Mutations in a minibinder designed against oxidized purine nucleoside triphosphate hydrolase

The target was oxidized purine nucleoside triphosphate hydrolase, an enzyme that degrades damaged nucleotides. Its binding site combined exposed aromatic side chains with small loop residues and polar groups.

Target sequence: MSEDDRTTFVPVCVMLVRRADDHVLLGEKLTGFGAGQVVAPGGHLEPGETALEAAVRETHEETGLTVADVEWRAALTFEFPTRPAWNLAVQVFSTSTYAGELTATSELDPWWCPVTELPLERMWDDDRYWLARVLSGERLRGRFVYGTDNTTVAAADLNPA

Starting design, a 64-residue minibinder: RRMTREELKELLREILEKYPDADTDGEAHRDFQEEVYDRLKERGQTFTLPEVMSALNEVLDEAR

The two are predicted to dock like this:
């Protein structure tokens, strides 16, 4: 059997922190995979961690903010057929309840971005398909397949959760 | 001053020697990518994701 028969997805979390004036917390990723891209706080799950626990932890580590009243928003899978080891299973959460002061860290340089000015050209290509919909209040399940360039979405299947 | 694409590819090859399983193992891939971007940051380099991925795909395809 080929390696393609082993569909192991690396678990990842994303946290969308919302400010009352229709801003969302984004940042320039400073280290690791996708550095130089704009992302929301998030990262890999640690052993034994739920995705929600990881999202809370990553938000604090990367931005200094402590969050509460977190809601699940989306479950997204990302397949890279030419590099199956890169496949990701992402859970997206959101909250408007946070405390602390925003702090740039070694991993992320965060800022409050108006939701009408999402810098999609600096984000992973999949974000154009789901980010604004989740920010508008939708809950989604999605499957994305990247093309051979591993940067452009070749297929997207998004459904209400 | 910005690195050329060929200089970027040479850096990727250098790092790939540390992580020879980066193409086939998820943890090795993560570690490889973390070092790639850390090394670019140390050198004051800003590349878009498509630029890095394009160079990386070529390097990995050469190794196959």
């Amino acid at each position: 059997m080929s390696e393609d028969d082993r569909t192991t997805f690396v678990p990842v979390c994303v946290m969308l922190v919302r400010r009352a004036d229709d801003h969302v917390l984004l940042g320039e990723k400073l280290t690791g995979f996708g550095a130089g891209q704009v992302v929301a706080p998030g990262g890999h799950l640690e052993p034994g961690e739920t995705a929600l626990e990881a999202a809370v932890r990553e938000t604090h580590e990367e931005t200094g903010l402590t969050v509460a009243d977190v809601e699940w928003r989306a479950a997204l899978t990302f397949e890279f057929p030419t590099r199956p080891a890169w496949n990701l299973a992402v859970q997206v959460f959101s909250t408007s309840t946070y405390a602390g002061e925003l702090t740039a860290t070694s991993e992320l340089d965060p800022w409050w971005c108006p939701v009408t000015e999402l810098p999609l050209e600096r984000m992973w290509d999949d974000d154009r398909y789901w980010l604004a919909r989740v920010l508008s209040g939708e809950r989604l399940r999605g499957r994305f397949v990247y093309g051979t360039d591993n940067t452009t979405v070749a297929a997207a299947d998004l459904n209400p959760a | 001053r910005r690195m050329t694409r060929e200089e970027l590819k040479e850096l990727l090859r250098e790092i790939l020697e540390k992580y020879p399983d980066a193409d086939t193992d998820g943890e090795a891939h993560r570690d490889f990518q973390e070092e790639v971007y850390d090394r670019l940051k140390e050198r004051g380099q800003t590349f878009t994701l498509p630029e890095v991925m394009s160079a990386l795909n070529e390097v990995l395809d050469e190794a196959r």

The binder's second helix initially lay against the target's Gly32–Ala35 loop, His44 and Trp86. Its third helix met the target's Gln37, Arg83, Trp86, Trp124 and Asp149–Thr151. All structures and binding outcomes were computational predictions, untested by experiment. Each mutant was compared with the parent sequence, the best design up to that point, and all mutations were in the binder.

Mutant 1. Leu60, which packed against the target's Arg83 and Trp86 from the third helix, was changed to Tyr. Predicted binding was greatly reduced, and the mutation was dropped. No reliable complex was obtained, possibly because a rigid ring could not fit the space that leucine had filled.

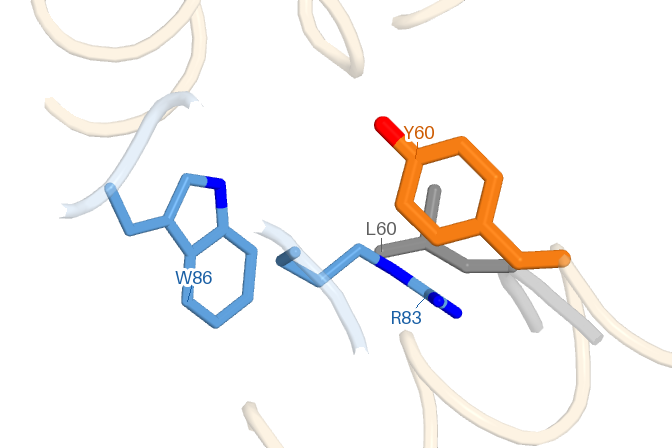
Leu60 to Tyr, with the old side chain in gray, the new one in orange and the target's Arg83 and Trp86 in blue. These views use one predicted model apiece and draw its polar contacts as dashes; the text follows the consensus of the predictions, so the two can differ.

Mutant 2. His29 to Tyr, Gln33 to Tyr and Leu60 to Trp were combined. His29 and Gln33, in the second helix, had touched the target's Phe33. His29 had also packed against and hydrogen-bonded to target Trp86, while Leu60 had met Arg83 and Trp86. The mutant was a poorer predicted binder and was discarded. Its placement was uncertain; the larger rings may have crowded the interface, but none could be blamed individually.

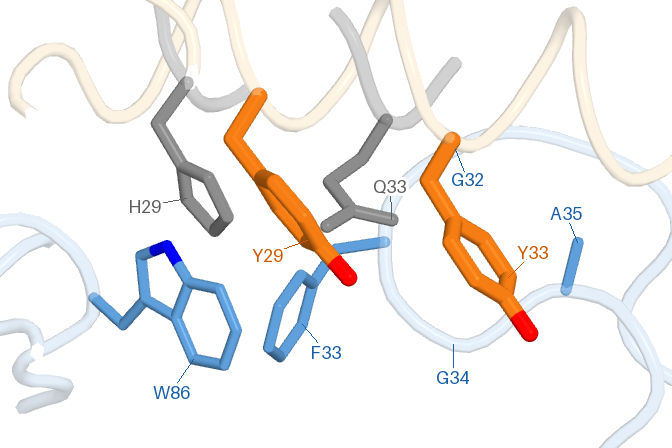
Gln33 to Tyr and His29 to Tyr, with the target's Gly32–Ala35 loop and Trp86.

Mutant 3. Leu60 to Asp replaced the nonpolar contact with target Arg83 and Trp86 by a short acidic side chain. Predicted binding fell sharply, leaving the parent sequence in place. No dependable binding mode emerged. Any attraction to the arginine was probably outweighed by lost packing and the cost of burying a charge beside tryptophan.

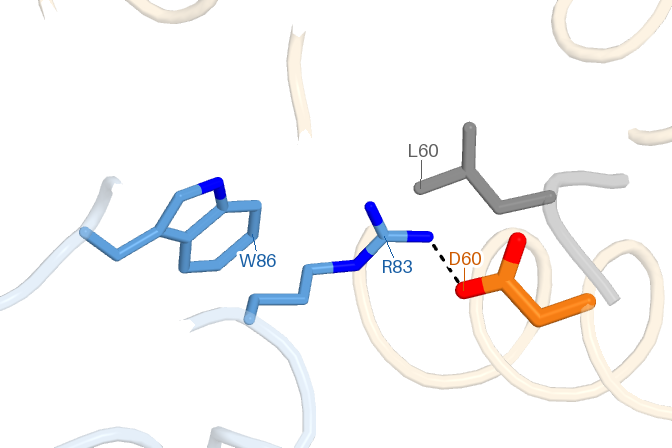
Leu60 to Asp, with the target's Arg83 and Trp86.

Mutant 4. Asp23, in the loop before the second helix, only grazed the target's Arg83 and Ala85 and was changed to Glu. Predicted binding was reduced, and the mutant was set aside. The longer side chain packed against Arg83 and formed a salt bridge with it, so the contacts did not explain the decline.

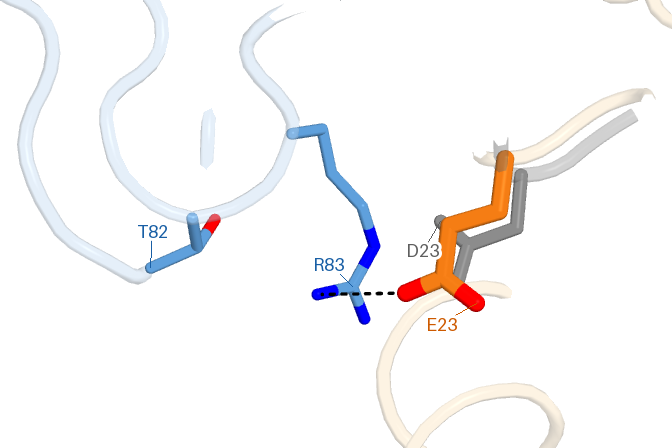
Asp23 to Glu, with the target's Thr82 and Arg83.

Mutant 5. Asp23 to Trp was paired with Leu60 to Val, altering a marginal contact with target Arg83 and Ala85 and the packing against Arg83 and Trp86. This was a much poorer predicted binder and was not kept. The binder could not be positioned with confidence. Valine is shorter than leucine and less suited to helices, but the bulky tryptophan could equally have been responsible.

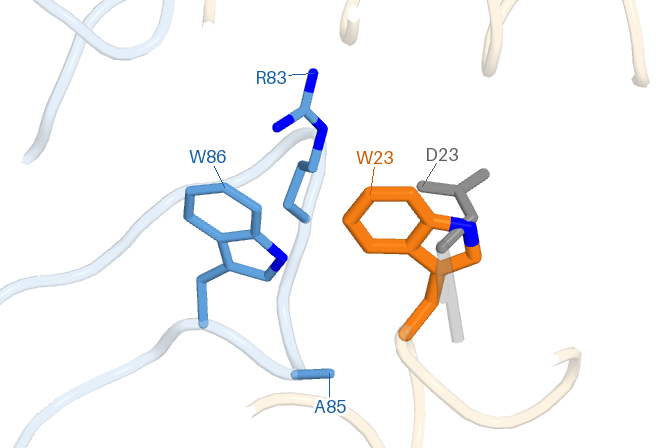
Asp23 to Trp, with the target's Arg83, Ala85 and Trp86.

Mutant 6. Tyr37 to Trp altered a second-helix residue that lay across the target's Gly32, Phe33, Gly34 and Ala35. Predicted binding was greatly improved, and the mutant became the parent sequence. Trp37 packed against Ala35, and binder Asp38 gained a hydrogen bond to target Thr31, although binder His29 lost its hydrogen bond to Trp86. The broad indole may have seated the helix better on this loop, whose small residues leave flat backbone exposed.

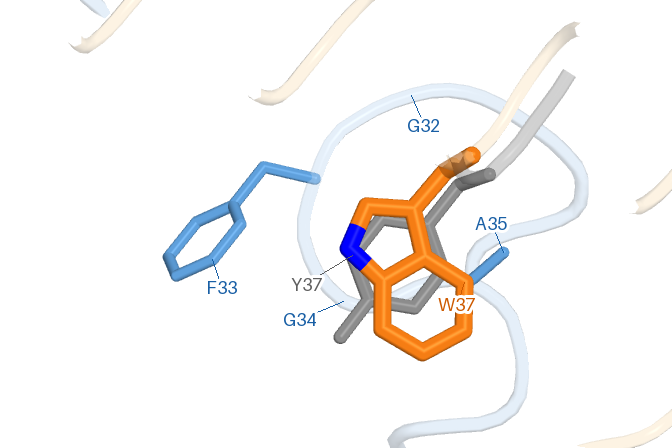
Tyr37 to Trp, with the target's Gly32, Phe33, Gly34 and Ala35.

Mutant 7. His29 to Phe and Glu34 to Asp were made together. His29 had rested on target Trp86, and Glu34 had only brushed Gly32. Predicted binding was greatly reduced, and the pair was rejected. Phe29 packed against the target's Phe33 and Trp86, and Asp34 against Gly32. Binder Pro50 replaced Leu49 against target Thr151, and the bond from binder Asp38 to Thr31 disappeared, suggesting an unfavorable shift that could not be assigned to either mutation.

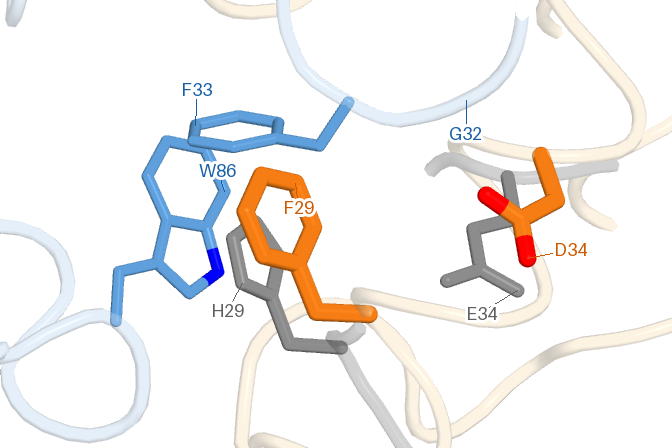
His29 to Phe and Glu34 to Asp, with the target's Gly32, Phe33 and Trp86.

Mutant 8. His29 to Phe was combined with Arg30 to Phe and Leu49 to Tyr. His29 had contacted target Trp86, Arg30 had contacted His44, and Leu49, in the third helix, had met Gln37, Trp124 and Thr151. The result was a better predicted binder, and all three mutations entered the parent sequence. Phe29 stayed on Trp86, while Phe30 reached a largely nonpolar patch formed by the target's Val10, Phe33, His44 and Leu88. Tyr49 retained leucine's partners and added packing and a backbone-to-backbone hydrogen bond with target Gly36. Binder Glu27 and Lys41 gained hydrogen bonds to target His44 and the Ser106 backbone, respectively, while some packing on target Phe33 and Arg83 was lost. Broader aromatic coverage plausibly helped, though no mutation was isolated.

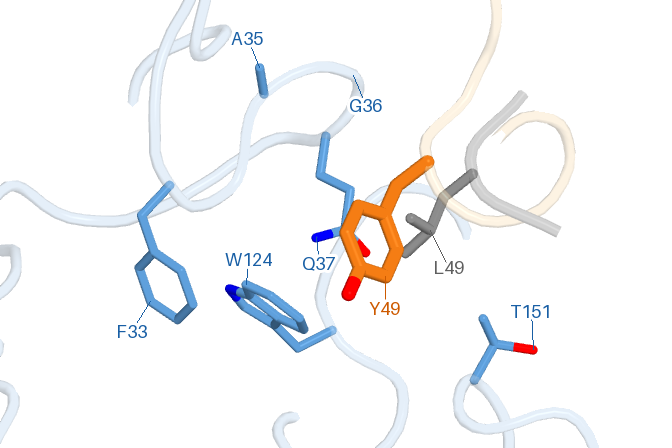
Leu49 to Tyr, with the target's Gly36, Gln37, Trp124 and Thr151.

Mutant 9. Glu34 to Thr was paired with Asn57 to Tyr. Glu34 lay at the fringe of target Thr31 and Gly32, whereas Asn57, in the third helix, hydrogen-bonded to Asn150 and the Asp149 backbone. Predicted binding dropped steeply, and neither mutation was retained. No trustworthy complex was modelled. Tyrosine was unlikely to reproduce the compact amide's bonds, but Glu34 had also been replaced in the much poorer mutant 7, so either change could have mattered.

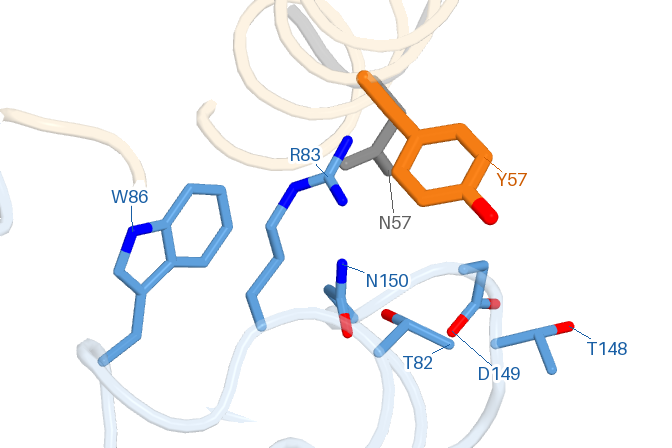
Asn57 to Tyr, with the target's Arg83, Trp86, Asp149 and Asn150.

Mutant 10. Phe30 to Ile and Tyr49 to Ile removed the rings that contacted target Val10, Phe33, His44 and Leu88, and target Gly36, Gln37, Trp124 and Thr151, respectively. A much poorer predicted binder resulted, and the parent sequence stood. The binding mode was unresolved. Nonpolar character alone appeared insufficient at one or both positions, perhaps because isoleucine is shorter and branches close to the backbone.

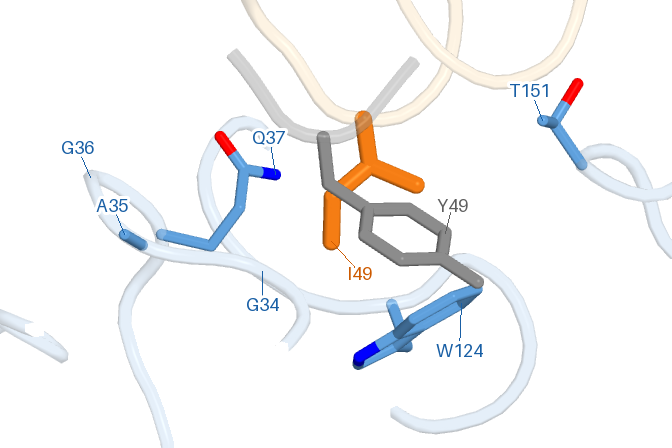
Tyr49 to Ile, with the target's Gly36, Gln37, Trp124 and Thr151.

Mutant 11. Glu27 to Tyr, Phe30 to Leu and Arg64 to Tyr were introduced together. Glu27 had hydrogen-bonded to target His44, Phe30 had covered the patch beside it, and the terminal Arg64 had sat near the like charge of target Arg83. Predicted binding was essentially unchanged, and the mutant was not adopted. Leu30 kept only the target's Phe33 and His44, Tyr27 reached Val10, and Tyr64 made no stable contact. Binder Gly26 gained a backbone hydrogen bond with target Ala85, while binder Asp23 lost a salt bridge to Arg83. Gains and losses may have cancelled.

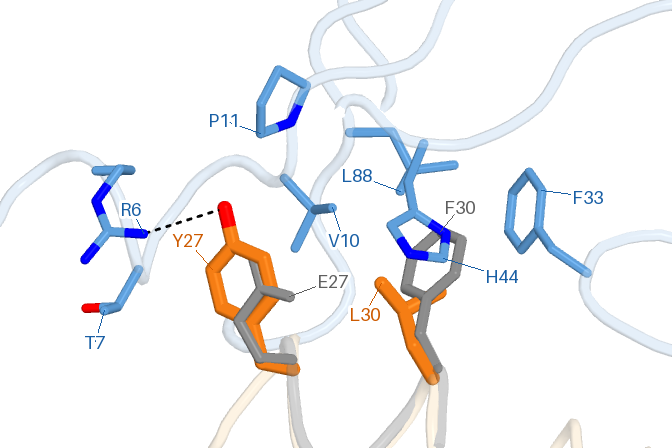
Phe30 to Leu and Glu27 to Tyr, with the target's Val10, Phe33, His44 and Leu88.

Mutant 12. The mutations were Ala22 to Met, Trp37 to Met and Phe47 to Tyr. The backbone of loop residue Ala22 had hydrogen-bonded to target Trp86, Trp37 now lay on Thr31, Ala35 and Gly36, and Phe47, in another loop, had skimmed Gly36. Predicted binding was severely reduced, and the set was discarded. No convincing complex formed in the model. Loss of the flat indole was a plausible cause, but so was the longer side chain at position 22.

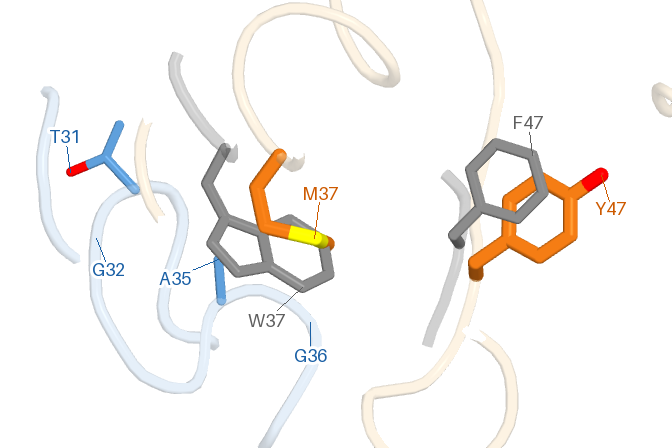
Trp37 to Met and Phe47 to Tyr, with the target's Thr31, Gly32, Ala35 and Gly36.

Mutant 13. Ile15 to Val was combined with Asp23 to Glu. Ile15, in the first helix, had no lasting target contact, and Asp23 formed a salt bridge with target Arg83. Predicted binding was improved, and both mutations passed into the parent sequence. Glu23 kept the bridge and added packing against Arg83, which also gained a hydrogen bond from binder Asn57. Val15 remained off the interface. Because Glu23 alone had fared worse in mutant 4, its value may have depended on the intervening mutations, or Val15 may have helped indirectly.

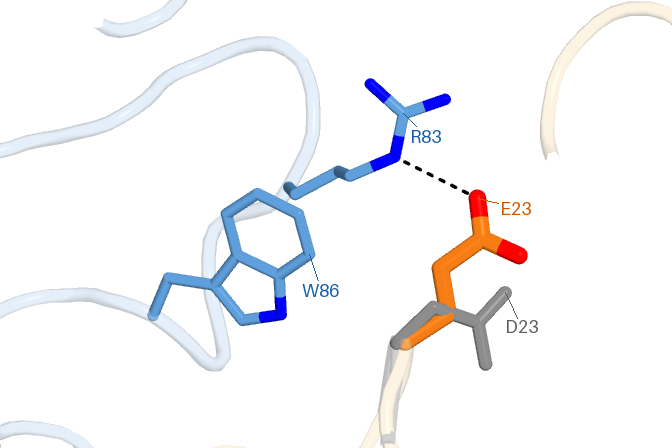
Asp23 to Glu, with the target's Arg83 and Trp86.

Mutant 14. Pro50, near the start of the third helix and in slight contact with target Thr151, was changed to Gly. This was a poorer predicted binder and was not carried forward. Gly50 touched Thr151 just as lightly, so the contacts offered no explanation. A more flexible backbone may have supported the neighboring binder Tyr49 less well.

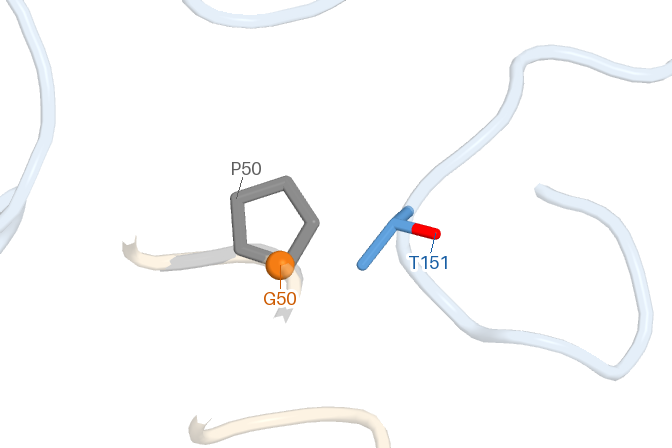
Pro50 to Gly, with the target's Thr151.

Mutant 15. Phe29 to Asp exchanged the ring that packed against target Trp86 for a carboxylate. Predicted binding was greatly reduced, and Phe29 was retained. The binder had no well-defined position on the target. Histidine and phenylalanine had both provided a ring here, whereas aspartate probably left the indole poorly covered and placed charge against a nonpolar surface.

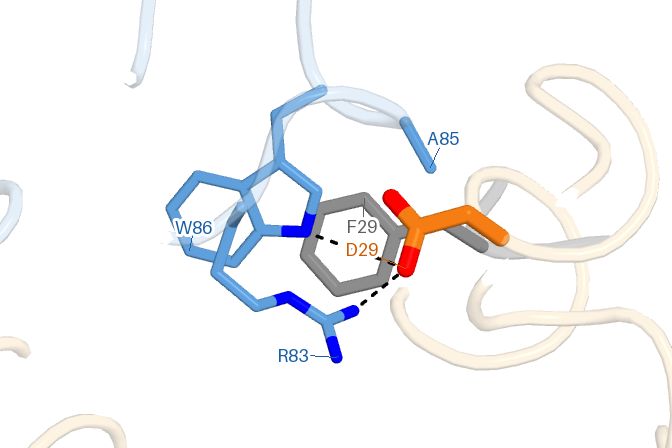
Phe29 to Asp, with the target's Arg83, Ala85 and Trp86.

Mutant 16. Ala22, whose backbone hydrogen-bonded to target Trp86, was changed to Lys. The mutant was a far poorer predicted binder and was rejected. Lys22 lost that bond and scarcely reached target Ala85 and Trp86. Binder Glu23 lost its packing on Arg83, Glu27 its bond to His44, and Trp37 its contact with Thr31, while new packing appeared on target Phe33 and Gly34. The long, positive side chain may have displaced the binder's loop and shifted the interface.

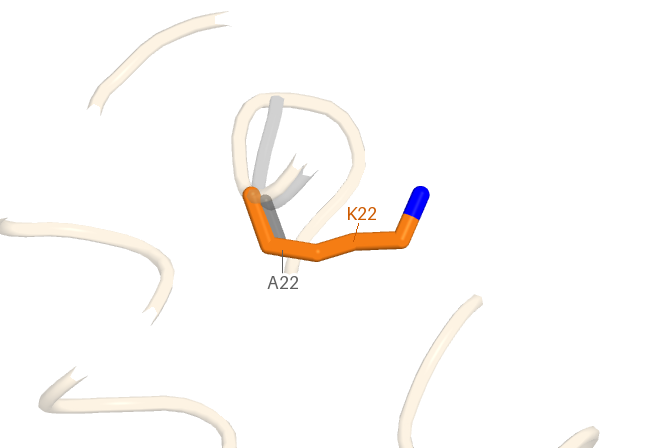
Ala22 to Lys, with no target residue near enough to be drawn.

Mutant 17. Leu56 to Tyr enlarged a third-helix side chain that packed against target Trp86. Predicted binding fell markedly, so the parent sequence was kept. No credible arrangement of the complex was found. As at binder position 60, the space beside Trp86 seemed to accommodate leucine better than a larger, rigid ring.

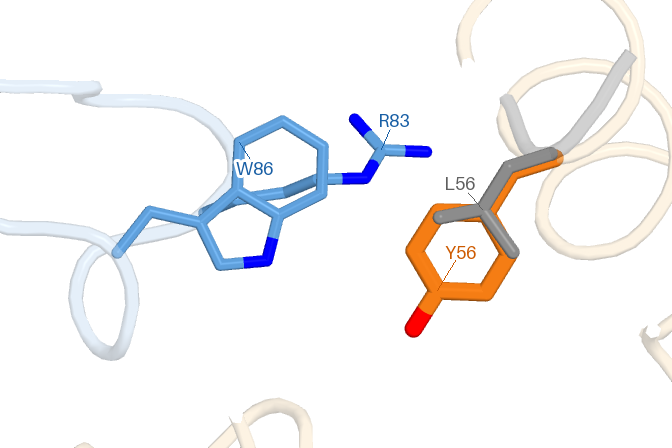
Leu56 to Tyr, with the target's Arg83 and Trp86.

Mutant 18. Glu42, a second-helix residue without a persistent target contact, was changed to Ala. Predicted binding was effectively unchanged, and the parent sequence remained. Ala42 also stayed clear of the target, consistent with a position that contributed little to the interface.

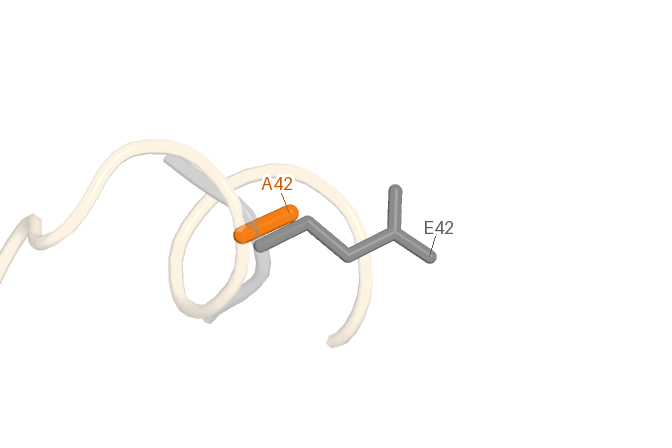
Glu42 to Ala, with no target residue within drawing range.

Mutant 19. Ala22 to Thr altered the loop residue whose backbone bonded to target Trp86. The mutant was a comparable predicted binder and did not replace the parent sequence. Thr22 preserved the hydrogen bond, suggesting that the loop tolerated a compact side chain more readily than a long, charged one.

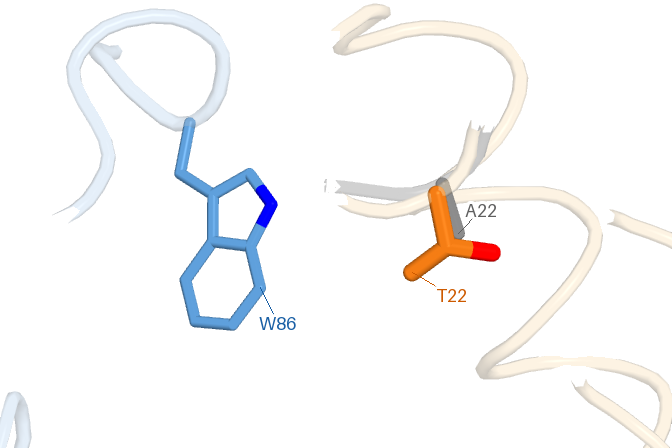
Ala22 to Thr, with the target's Trp86.

The best design overall was mutant 13, a much better predicted binder than the starting design, with a confidently modelled interface. It carried Ile15 to Val, Asp23 to Glu, His29 to Phe, Arg30 to Phe, Tyr37 to Trp and Leu49 to Tyr.

Final sequence: RRMTREELKELLREVLEKYPDAETDGEAFFDFQEEVWDRLKERGQTFTYPEVMSALNEVLDEAR

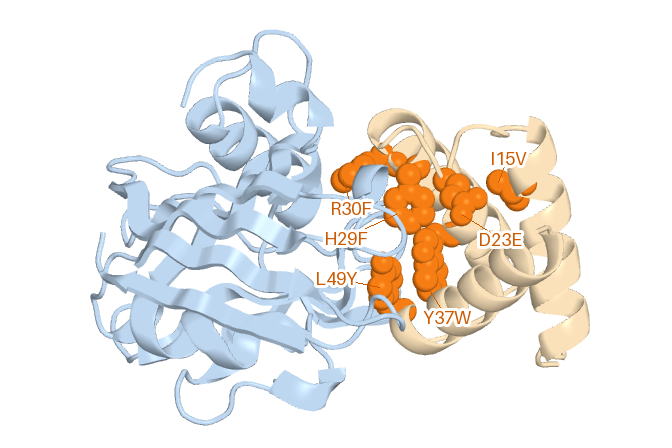
The final complex, with the target in pale blue, the binder in pale orange and side chains that differ from the start as orange spheres.

The predictions favored a close nonpolar fit around target Trp86, supplied by a ring at binder position 29, leucines at 56 and 60, and the unmutated Met53. Tryptophan at binder position 37, against the target's Thr31, Ala35 and Gly36, gave the clearest individual gain. Phenylalanine at 30 suited the target patch around Val10, Phe33, His44 and Leu88, and tyrosine at 49 suited Gly36, Gln37, Trp124 and Thr151, although these were supported only in combination.

At the polar edge, the favored design placed binder Glu23 and Asp61 against target Arg83, and Asn57 between Arg83, Asp149 and Asn150. Binder Glu27, Asp38 and Lys41 hydrogen-bonded to target His44, Thr31 and Ser106, respectively. The predictions also favored a compact residue at binder position 22, preserving its backbone bond to Trp86, and proline over glycine at 50. They disfavored aspartate at 29 or 60, tyrosine at 56 or 60, lysine at 22, and the joint replacement of the rings at 30 and 49 by isoleucine.